The surface this binder covers lies on the gamma subunit of 2-oxoglutarate ferredoxin oxidoreductase from Harryflintia acetispora, and takes in a beta strand, the helix beside it and neighboring loops. Nothing here was measured: the structures and the effects on binding all come from computational prediction.

Target sequence: MYEQIVFSGFGGQGIQSMSKMLARCAMAAGLQVSWMPAYGGAMRGGTSNVTVIVSDGEIASPMPCAGEVTAAVVMNNPSLVKFESYLRPGGLLLLNRSLIDLRPVRGDVEVLAVPANEMAEELGNARATNMIMLGCLLARTGMVLPSVMEGMIGEFFAAKEKLIPLNREAFGLGVRFVKEGGGHDL

Starting binder, a 69-residue minibinder: MEIDDSDIEELIEELRGRLVFIYFDPEDNVVTVYVQKGDEWKEFKLTNSKFAKKLFNEVLDSYSLEEEF

Modelled complex:
Amino acid sequence: MYEQIVFSGFGGQGIQSMSKMLARCAMAAGLQVSWMPAYGGAMRGGTSNVTVIVSDGEIASPMPCAGEVTAAVVMNNPSLVKFESYLRPGGLLLLNRSLIDLRPVRGDVEVLAVPANEMAEELGNARATNMIMLGCLLARTGMVLPSVMEGMIGEFFAAKEKLIPLNREAFGLGVRFVKEGGGHDL
Amino acid sequence: MEIDDSDIEELIEELRGRLVFIYFDPEDNVVTVYVQKGDEWKEFKLTNSKFAKKLFNEVLDSYSLEEEF
């Protein structure tokens, strides 16, 4: 198994949180993991991106390569425009449909369009969008078992125990959305 | 280079704003950190497996991209 995941969006959309949670989860699962923050774009008001590489074998290069991206998690229009072209053929484009009104142009990738902001509102937790998107990512890719992420949520929020069930519920909602066949409507 | 808890805090401060990537290898519990030094990248490899997972987590926890505030 080899996954190269780019997370991209505006600051405050949980890009750092999603990528850190995935990297910690992969380490807990005993996988090789590389975490690479980007300094590109504006320091404010621009896009933020982080690339995570996860593998069950030796990573020949811990450096991300455009055209080798296996999944792109995008949270705004600029990120869609930039990172759709980075996907390998057969890769996963996971987009937050609530915030993206442009249409993907690749016919050779799988598109999962998630209404993550509406789903977060139904939970009464507007900050749940990042966990919903992570649930979708893991359910579709299978790179780490959802139960490992549920455990990692408990560890990550140990100092704020009230956030644990909220984040597990949001993550579980994302997993169920994909398993029930969601995300194919733009 | 072997690193203990006090060395981890000093390393994290030195890495602030200069981290290129961090890599964890579970086979030997080795963490590799690449930092930018001028026009070059410098590799730091942590061979003390006792602290490898702790260091990985602390680098992630302490590192902030400006766009997350």

The binder's first strand pairs with the target's strand, with backbone hydrogen bonds from Ile22 to target Trp35 and from Phe24 to target Val33. Its second helix lies against target Lys20, Ala23, Arg24 and Met27. Each round makes replacements in the best design so far, the incumbent, and is judged against it.

Round 1 is K53I, in the binder's second helix, where the lysine rests against target Met27. The replacement is predicted to impair binding. Isoleucine still reaches Met27, but binder Phe24 loses its packing on target Val33. A beta-branched side chain may fit this corner less easily than a flexible one.

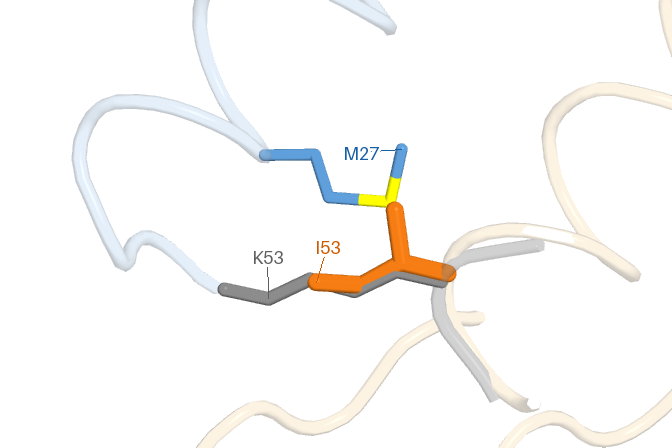
K53I beside target Met27, with the old side chain gray, the new one orange and target residues blue. Dashes in these pictures mark polar contacts in a single prediction; a bond that most other predictions lack is treated as absent in the text.

Round 2 brings L60F/E66K/E68K. Binder Leu60 packs against target Lys20 and Trp35, and its backbone hydrogen-bonds to Lys20. In the binder's tail, Glu66 has no regular partner and Glu68 grazes target Gly12 and Gly14. The calculation strongly disfavors the combination and finds no reliable placement for the binder. Phenylalanine may crowd the leucine's site, though the charge reversals could also be responsible.

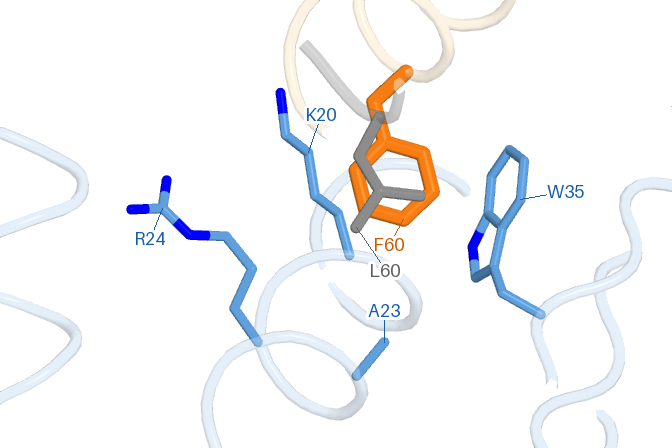
L60F with target Lys20, Ala23, Arg24 and Trp35.

In round 3, V20L/Y23K/E67D, the main contact at stake is binder Tyr23, which hydrogen-bonds to target Gln32 and lies over Ser34, Ile59 and Pro62. Binder Val20 only brushes target Met36 and Pro37, and Glu67 is free. Predicted binding is essentially unchanged, so the incumbent stays. Lys23 keeps only Ser34 and Ile59, while Leu20 gains target Tyr39 and Asp67 skims target Arg127. Either the tyrosine is dispensable or the gains offset its loss.

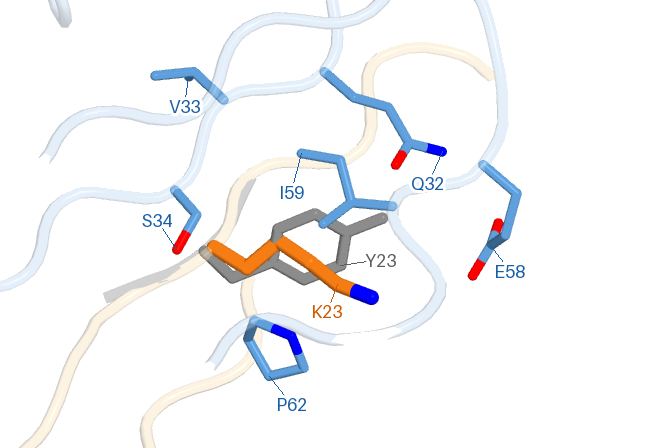
Y23K with target Gln32, Val33, Ser34, Ile59 and Pro62.

Round 4, F24L, alters the binder strand residue that packs against target Met27 and Val33. The modelled interaction gets weaker. Leucine keeps both partners and the backbone bond, while binder Leu19 lets go of target Trp35 and binder Asp25 finds target Gln32. The contacts give no clear explanation, but the larger ring probably fills this hydrophobic patch better.

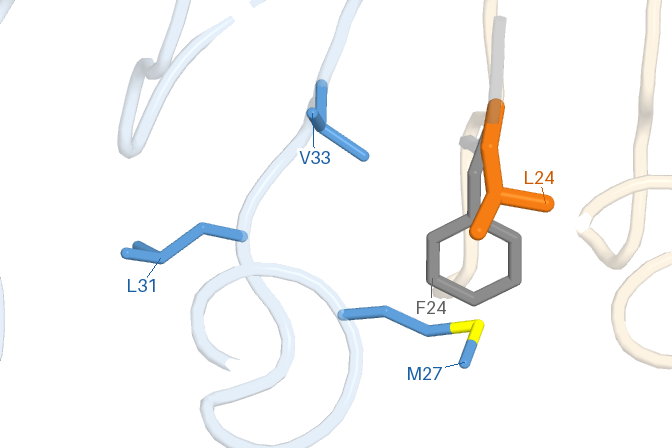
F24L with target Met27, Leu31 and Val33.

Round 5 tries I22R, where the binder's isoleucine both pairs with the backbone of target Trp35 and packs against that residue. This is predicted to impair binding severely, and the binder no longer docks in a dependable way. The likely cause is a long, charged side chain forced into a nonpolar spot in the middle of the strand pairing.

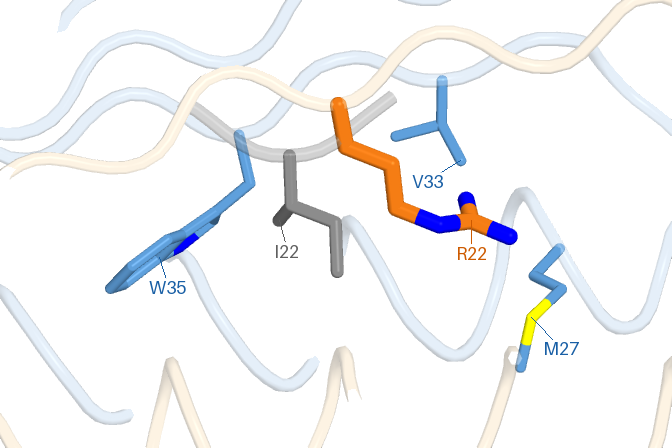
I22R, laid onto the incumbent's pose, with target Met27, Val33 and Trp35.

Round 6 changes binder loop residues with E27K/S64G/E67D. Neither glutamate has a lasting partner, and Ser64 just reaches target Gln16. The calculation favors the set, which becomes the incumbent. Lys27 remains free, Gly64 brushes target Gln16 and Lys20, and Asp67 brushes target Lys160. Such light contacts hardly account for the gain. Glycine may help the tail turn, but no replacement can be credited individually.

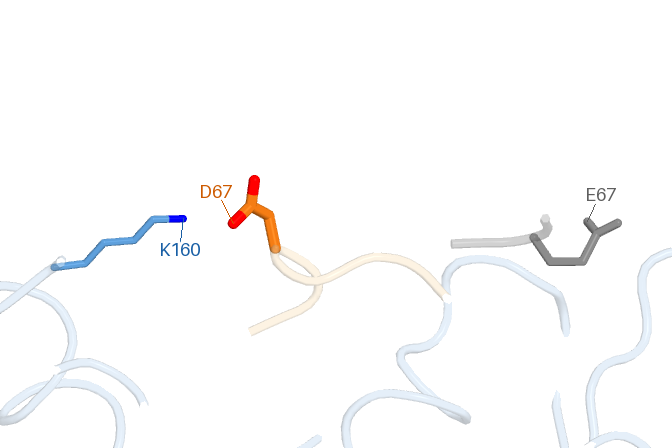
E67D near target Lys160, with the old binder laid onto the new pose.

Round 7 is F56Y/L60H/D67F. Binder Phe56 sits on target Ala23, Met27 and Val33, Leu60 lies among target Lys20, Arg24 and Trp35, and Asp67 is at the fringe near Lys160. The modelled interaction gets much weaker, with no trustworthy arrangement of the complex. Polar groups at both hydrophobic helix positions are a plausible cause, although the new phenylalanine in the tail may contribute.

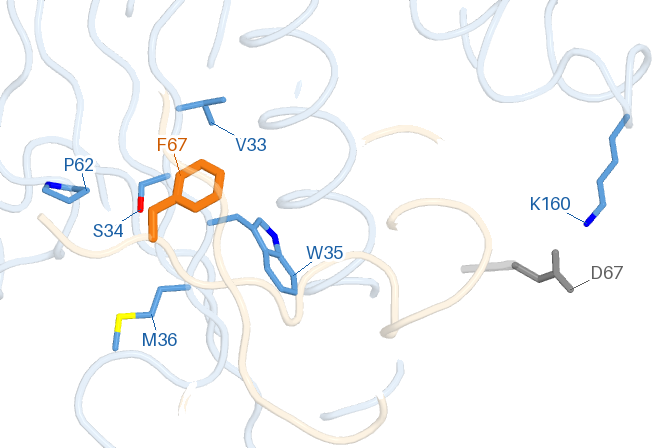
D67F, laid onto the incumbent's pose, with target Val33 through Met36, Pro62 and Lys160.

Next, round 8 makes Y23H/P26G/G64T. Binder Tyr23 bonds to target Gln32 and covers Ser34, Ile59 and Pro62, Pro26 nestles against target Gly30, Leu31 and Gln32, and Gly64 lightly meets Gln16 and Lys20. The set is disfavored by the calculation. His23 keeps the Gln32 bond, Gly26 trades packing for a backbone bond to Leu31, and Thr64 makes no lasting contact. Binder Phe69 also leaves target Ser17 and Met21, so the cost may lie in a looser loop, a displaced tail, or both.

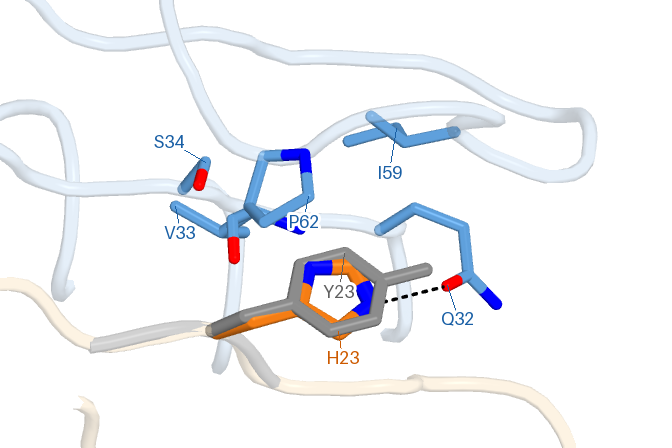
Y23H with target Gln32, Val33, Ser34, Ile59 and Pro62.

Round 9, F21L/I22L/Y23H, reworks the binder's pairing strand. Phe21 packs against target Met36, Pro62 and Met63, Ile22 against Trp35, and Tyr23 holds Gln32 and its neighbors. The modelled interaction gets stronger, and this is the new incumbent. Both leucines keep their predecessors' partners, and His23 retains Gln32 and Pro62. Binder Val20 now packs on target Pro37 and binder Asp25 bonds to Gln32, though Leu19 leaves Trp35. The strand may seat better with these side chains, but their separate contributions are unknown.

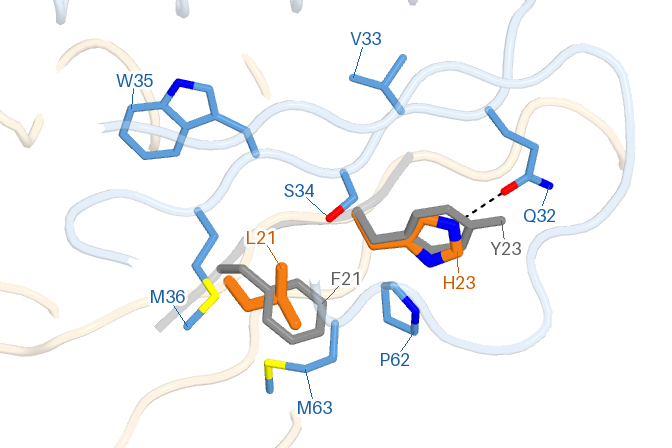
F21L and Y23H with target Gln32 through Met36, Pro62 and Met63.

Round 10 combines L19I/P26G/N57S. Binder Leu19 now only skims target Pro37 and Ala38, Pro26 packs on target Gly30 through Gln32, and Asn57 both hydrogen-bonds to and packs against target Arg24. Together they are predicted to impair binding. Ile19 remains peripheral, Gly26 again swaps packing for a backbone bond, and Ser57 keeps its Arg24 bond without the packing. Shortening the side chains at 26 and 57 probably gives up useful surface.

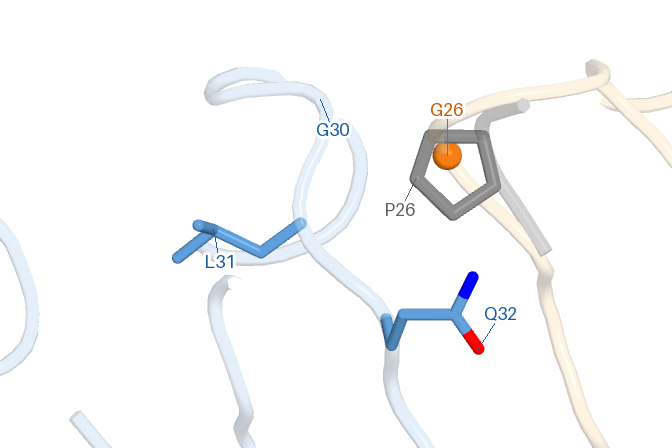
P26G with target Gly30, Leu31 and Gln32.

Round 11 takes N57S alone, changing the binder's asparagine that holds target Arg24. The calculation disfavors it heavily. Serine now scarcely reaches Arg24 or Met27, and binder Leu60 loses its packing on Arg24 too. Serine seems too short to hold the arginine reliably. It did keep the bond in round 10, where the predicted loss was smaller, so the cost appears to depend on context.

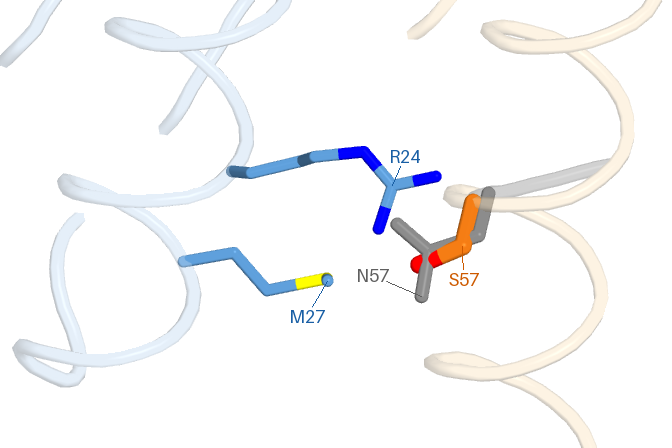
N57S with target Arg24 and Met27.

Round 12 is L19Q/L60I/E68D. Binder Leu19 is marginal, Leu60 packs on target Lys20, Arg24 and Trp35, and Glu68 grazes target Ser17 and Asn130. The modelled interaction weakens. Yet Gln19 gains hydrogen bonds to the backbone of target Pro37 and Tyr39, Ile60 keeps the leucine's partners, and Asp68 stays peripheral. The contacts do not explain the loss, though isoleucine's poorer fit to a helix could matter.

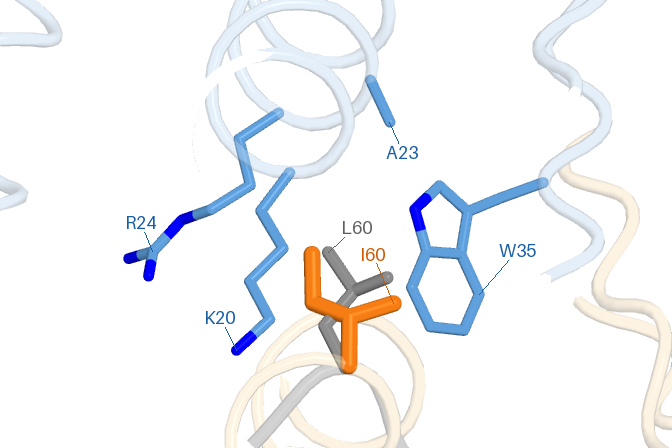
L60I with target Lys20, Ala23, Arg24 and Trp35.

In round 13, L19F/K53R/F56M, the binder's marginal Leu19 changes along with Lys53, on target Met27, and Phe56, on target Ala23, Met27 and Val33. Binding is predicted to suffer greatly. Phe19 gains target Ala38, but Arg53 hardly meets Met27 and Met56 keeps Met27 alone. Binder Phe24 also loses Val33, and Leu60 loses Arg24. This suggests that the ring at 56 organizes the surrounding packing, although it is not tested alone.

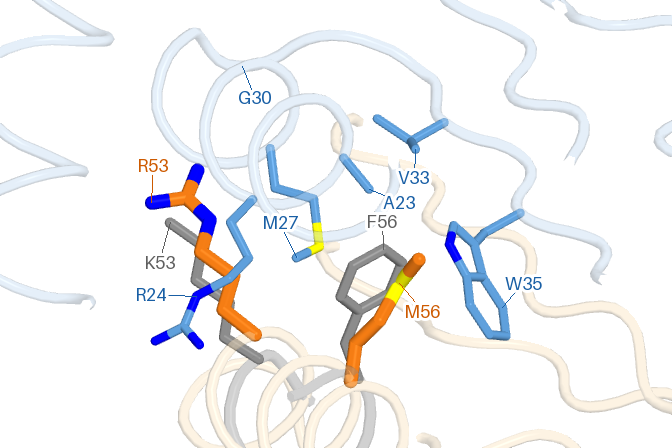
F56M and K53R with target Ala23, Arg24, Met27, Gly30, Val33 and Trp35.

Round 14 introduces L21R/K53L/D67E. Binder Leu21 lies on target Met36, Pro62 and Met63, and Lys53 on Met27. In this incumbent, Asp67 hydrogen-bonds to the backbone of target Gly12 and Gln16. The result is a far weaker modelled interaction. Arg21 loses Pro62, and binder Val20 and Trp41 lose target Pro37 and Met36 respectively. Since Leu53 keeps Met27 and Glu67 binds much the same stretch as before, the charge on the methionine-rich patch is the likeliest cause.

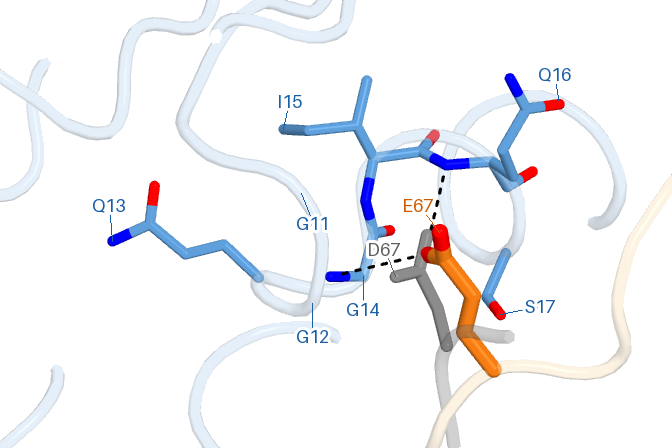
D67E with target Gly11 through Ser17.

Round 15 applies F24L/D25Y/N57P to binder residues that engage, in turn, target Met27 and Val33, Gln32, and Arg24. The calculation strongly disfavors them and cannot settle on a bound position. Leucine at 24 was already unfavorable alone, and proline probably distorts the helix while removing the side chain that bonds to Arg24. The tyrosine's share is unknown.

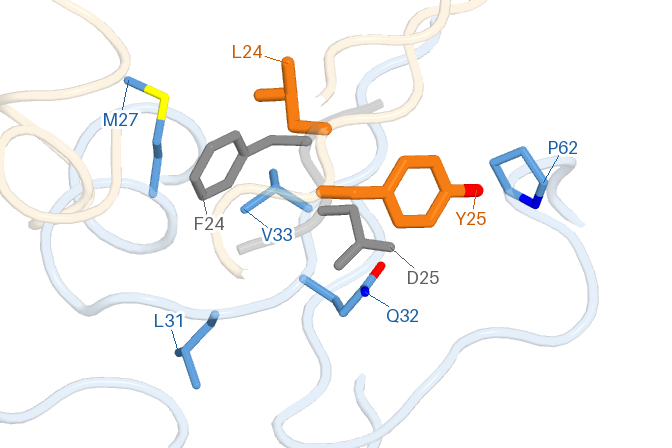
F24L and D25Y, laid onto the incumbent's pose, with target Met27, Leu31, Gln32, Val33 and Pro62.

Round 16, Q36R, changes a glutamine in the binder's second strand that has no regular target partner. The calculation is indifferent, and the incumbent stands. Arginine stays clear of the target too, which probably explains the tie. Elsewhere, binder Lys27 and Lys53 form salt bridges with target Glu58 and Glu155 respectively, while binder Val20 loses Pro37.

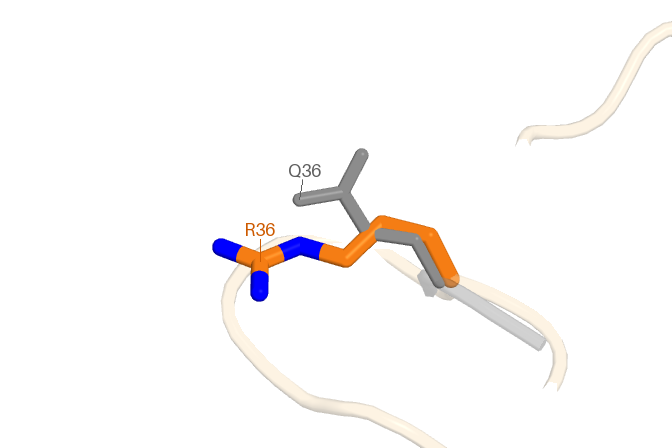
Q36R, with no target residue close enough to be drawn.

Round 17 is L65S, at a leucine in the binder's tail with no lasting target contact. It is predicted to improve binding and is carried forward. Serine just brushes target Lys20, and binder Lys53 shifts from target Met27 to a salt bridge with Glu155. That bridge also appeared in round 16 without benefit, so it is a doubtful explanation. A small polar residue may simply suit this loop better than an unpartnered hydrophobic one.

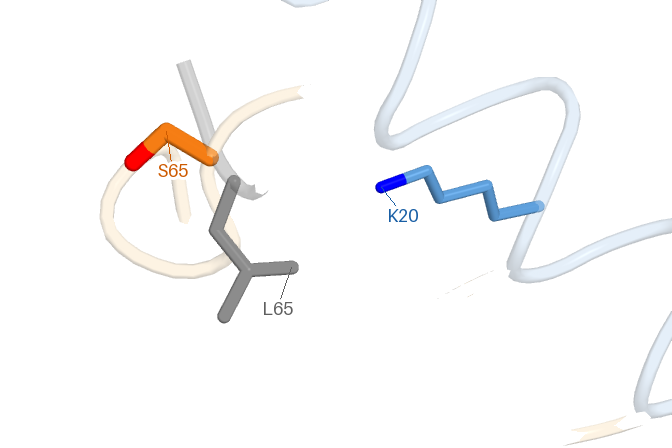
L65S near target Lys20.

This last incumbent is the best design of the run. It carries F21L/I22L/Y23H/E27K/S64G/L65S/E67D, has a well-defined modelled interface, and is predicted to bind far better than the start.

Final binder: MEIDDSDIEELIEELRGRLVLLHFDPKDNVVTVYVQKGDEWKEFKLTNSKFAKKLFNEVLDSYGSEDEF

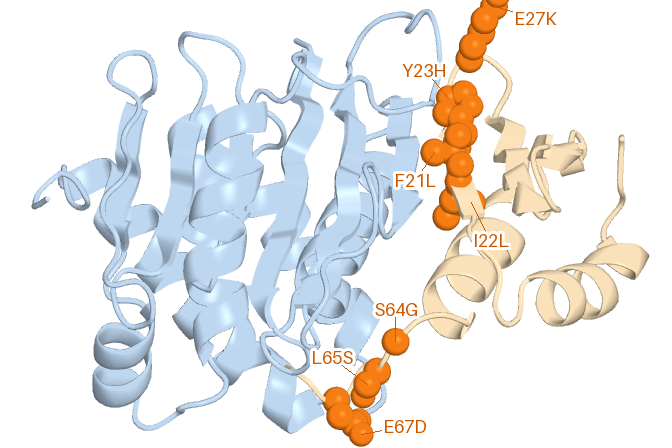
The final complex, with the target pale blue, the binder pale orange and side chains that differ from the start as orange spheres.

For this target, the predictions favor a binder strand that pairs with target Val33 and Trp35 and covers the nonpolar surface around them. That means hydrophobic side chains at binder positions 21 and 22, where leucines serve, and phenylalanine at 24. Position 23 is more tolerant, with His23 and Asp25 hydrogen-bonding to target Gln32 in the final model. Designs keeping Pro26 fare better than those with glycine there.

On the binder's helix, the predictions favor Phe56 over target Ala23, Met27 and Val33, Leu60 against target Lys20 and Trp35, and Asn57 holding target Arg24, which also forms a salt bridge with binder Asp61. Lysine remains the preferred residue at 53. Small residues at 64 and 65 accompany a tail that lays Phe69 against target Met21, Met131 and Phe157, though the tail's contacts vary between models. The changes to avoid are arginine at the hydrophobic strand positions, shorter side chains at 24 and 57, and proline in the helix. Substitutions at 56 and 60 also look risky, although they were only tried alongside other replacements.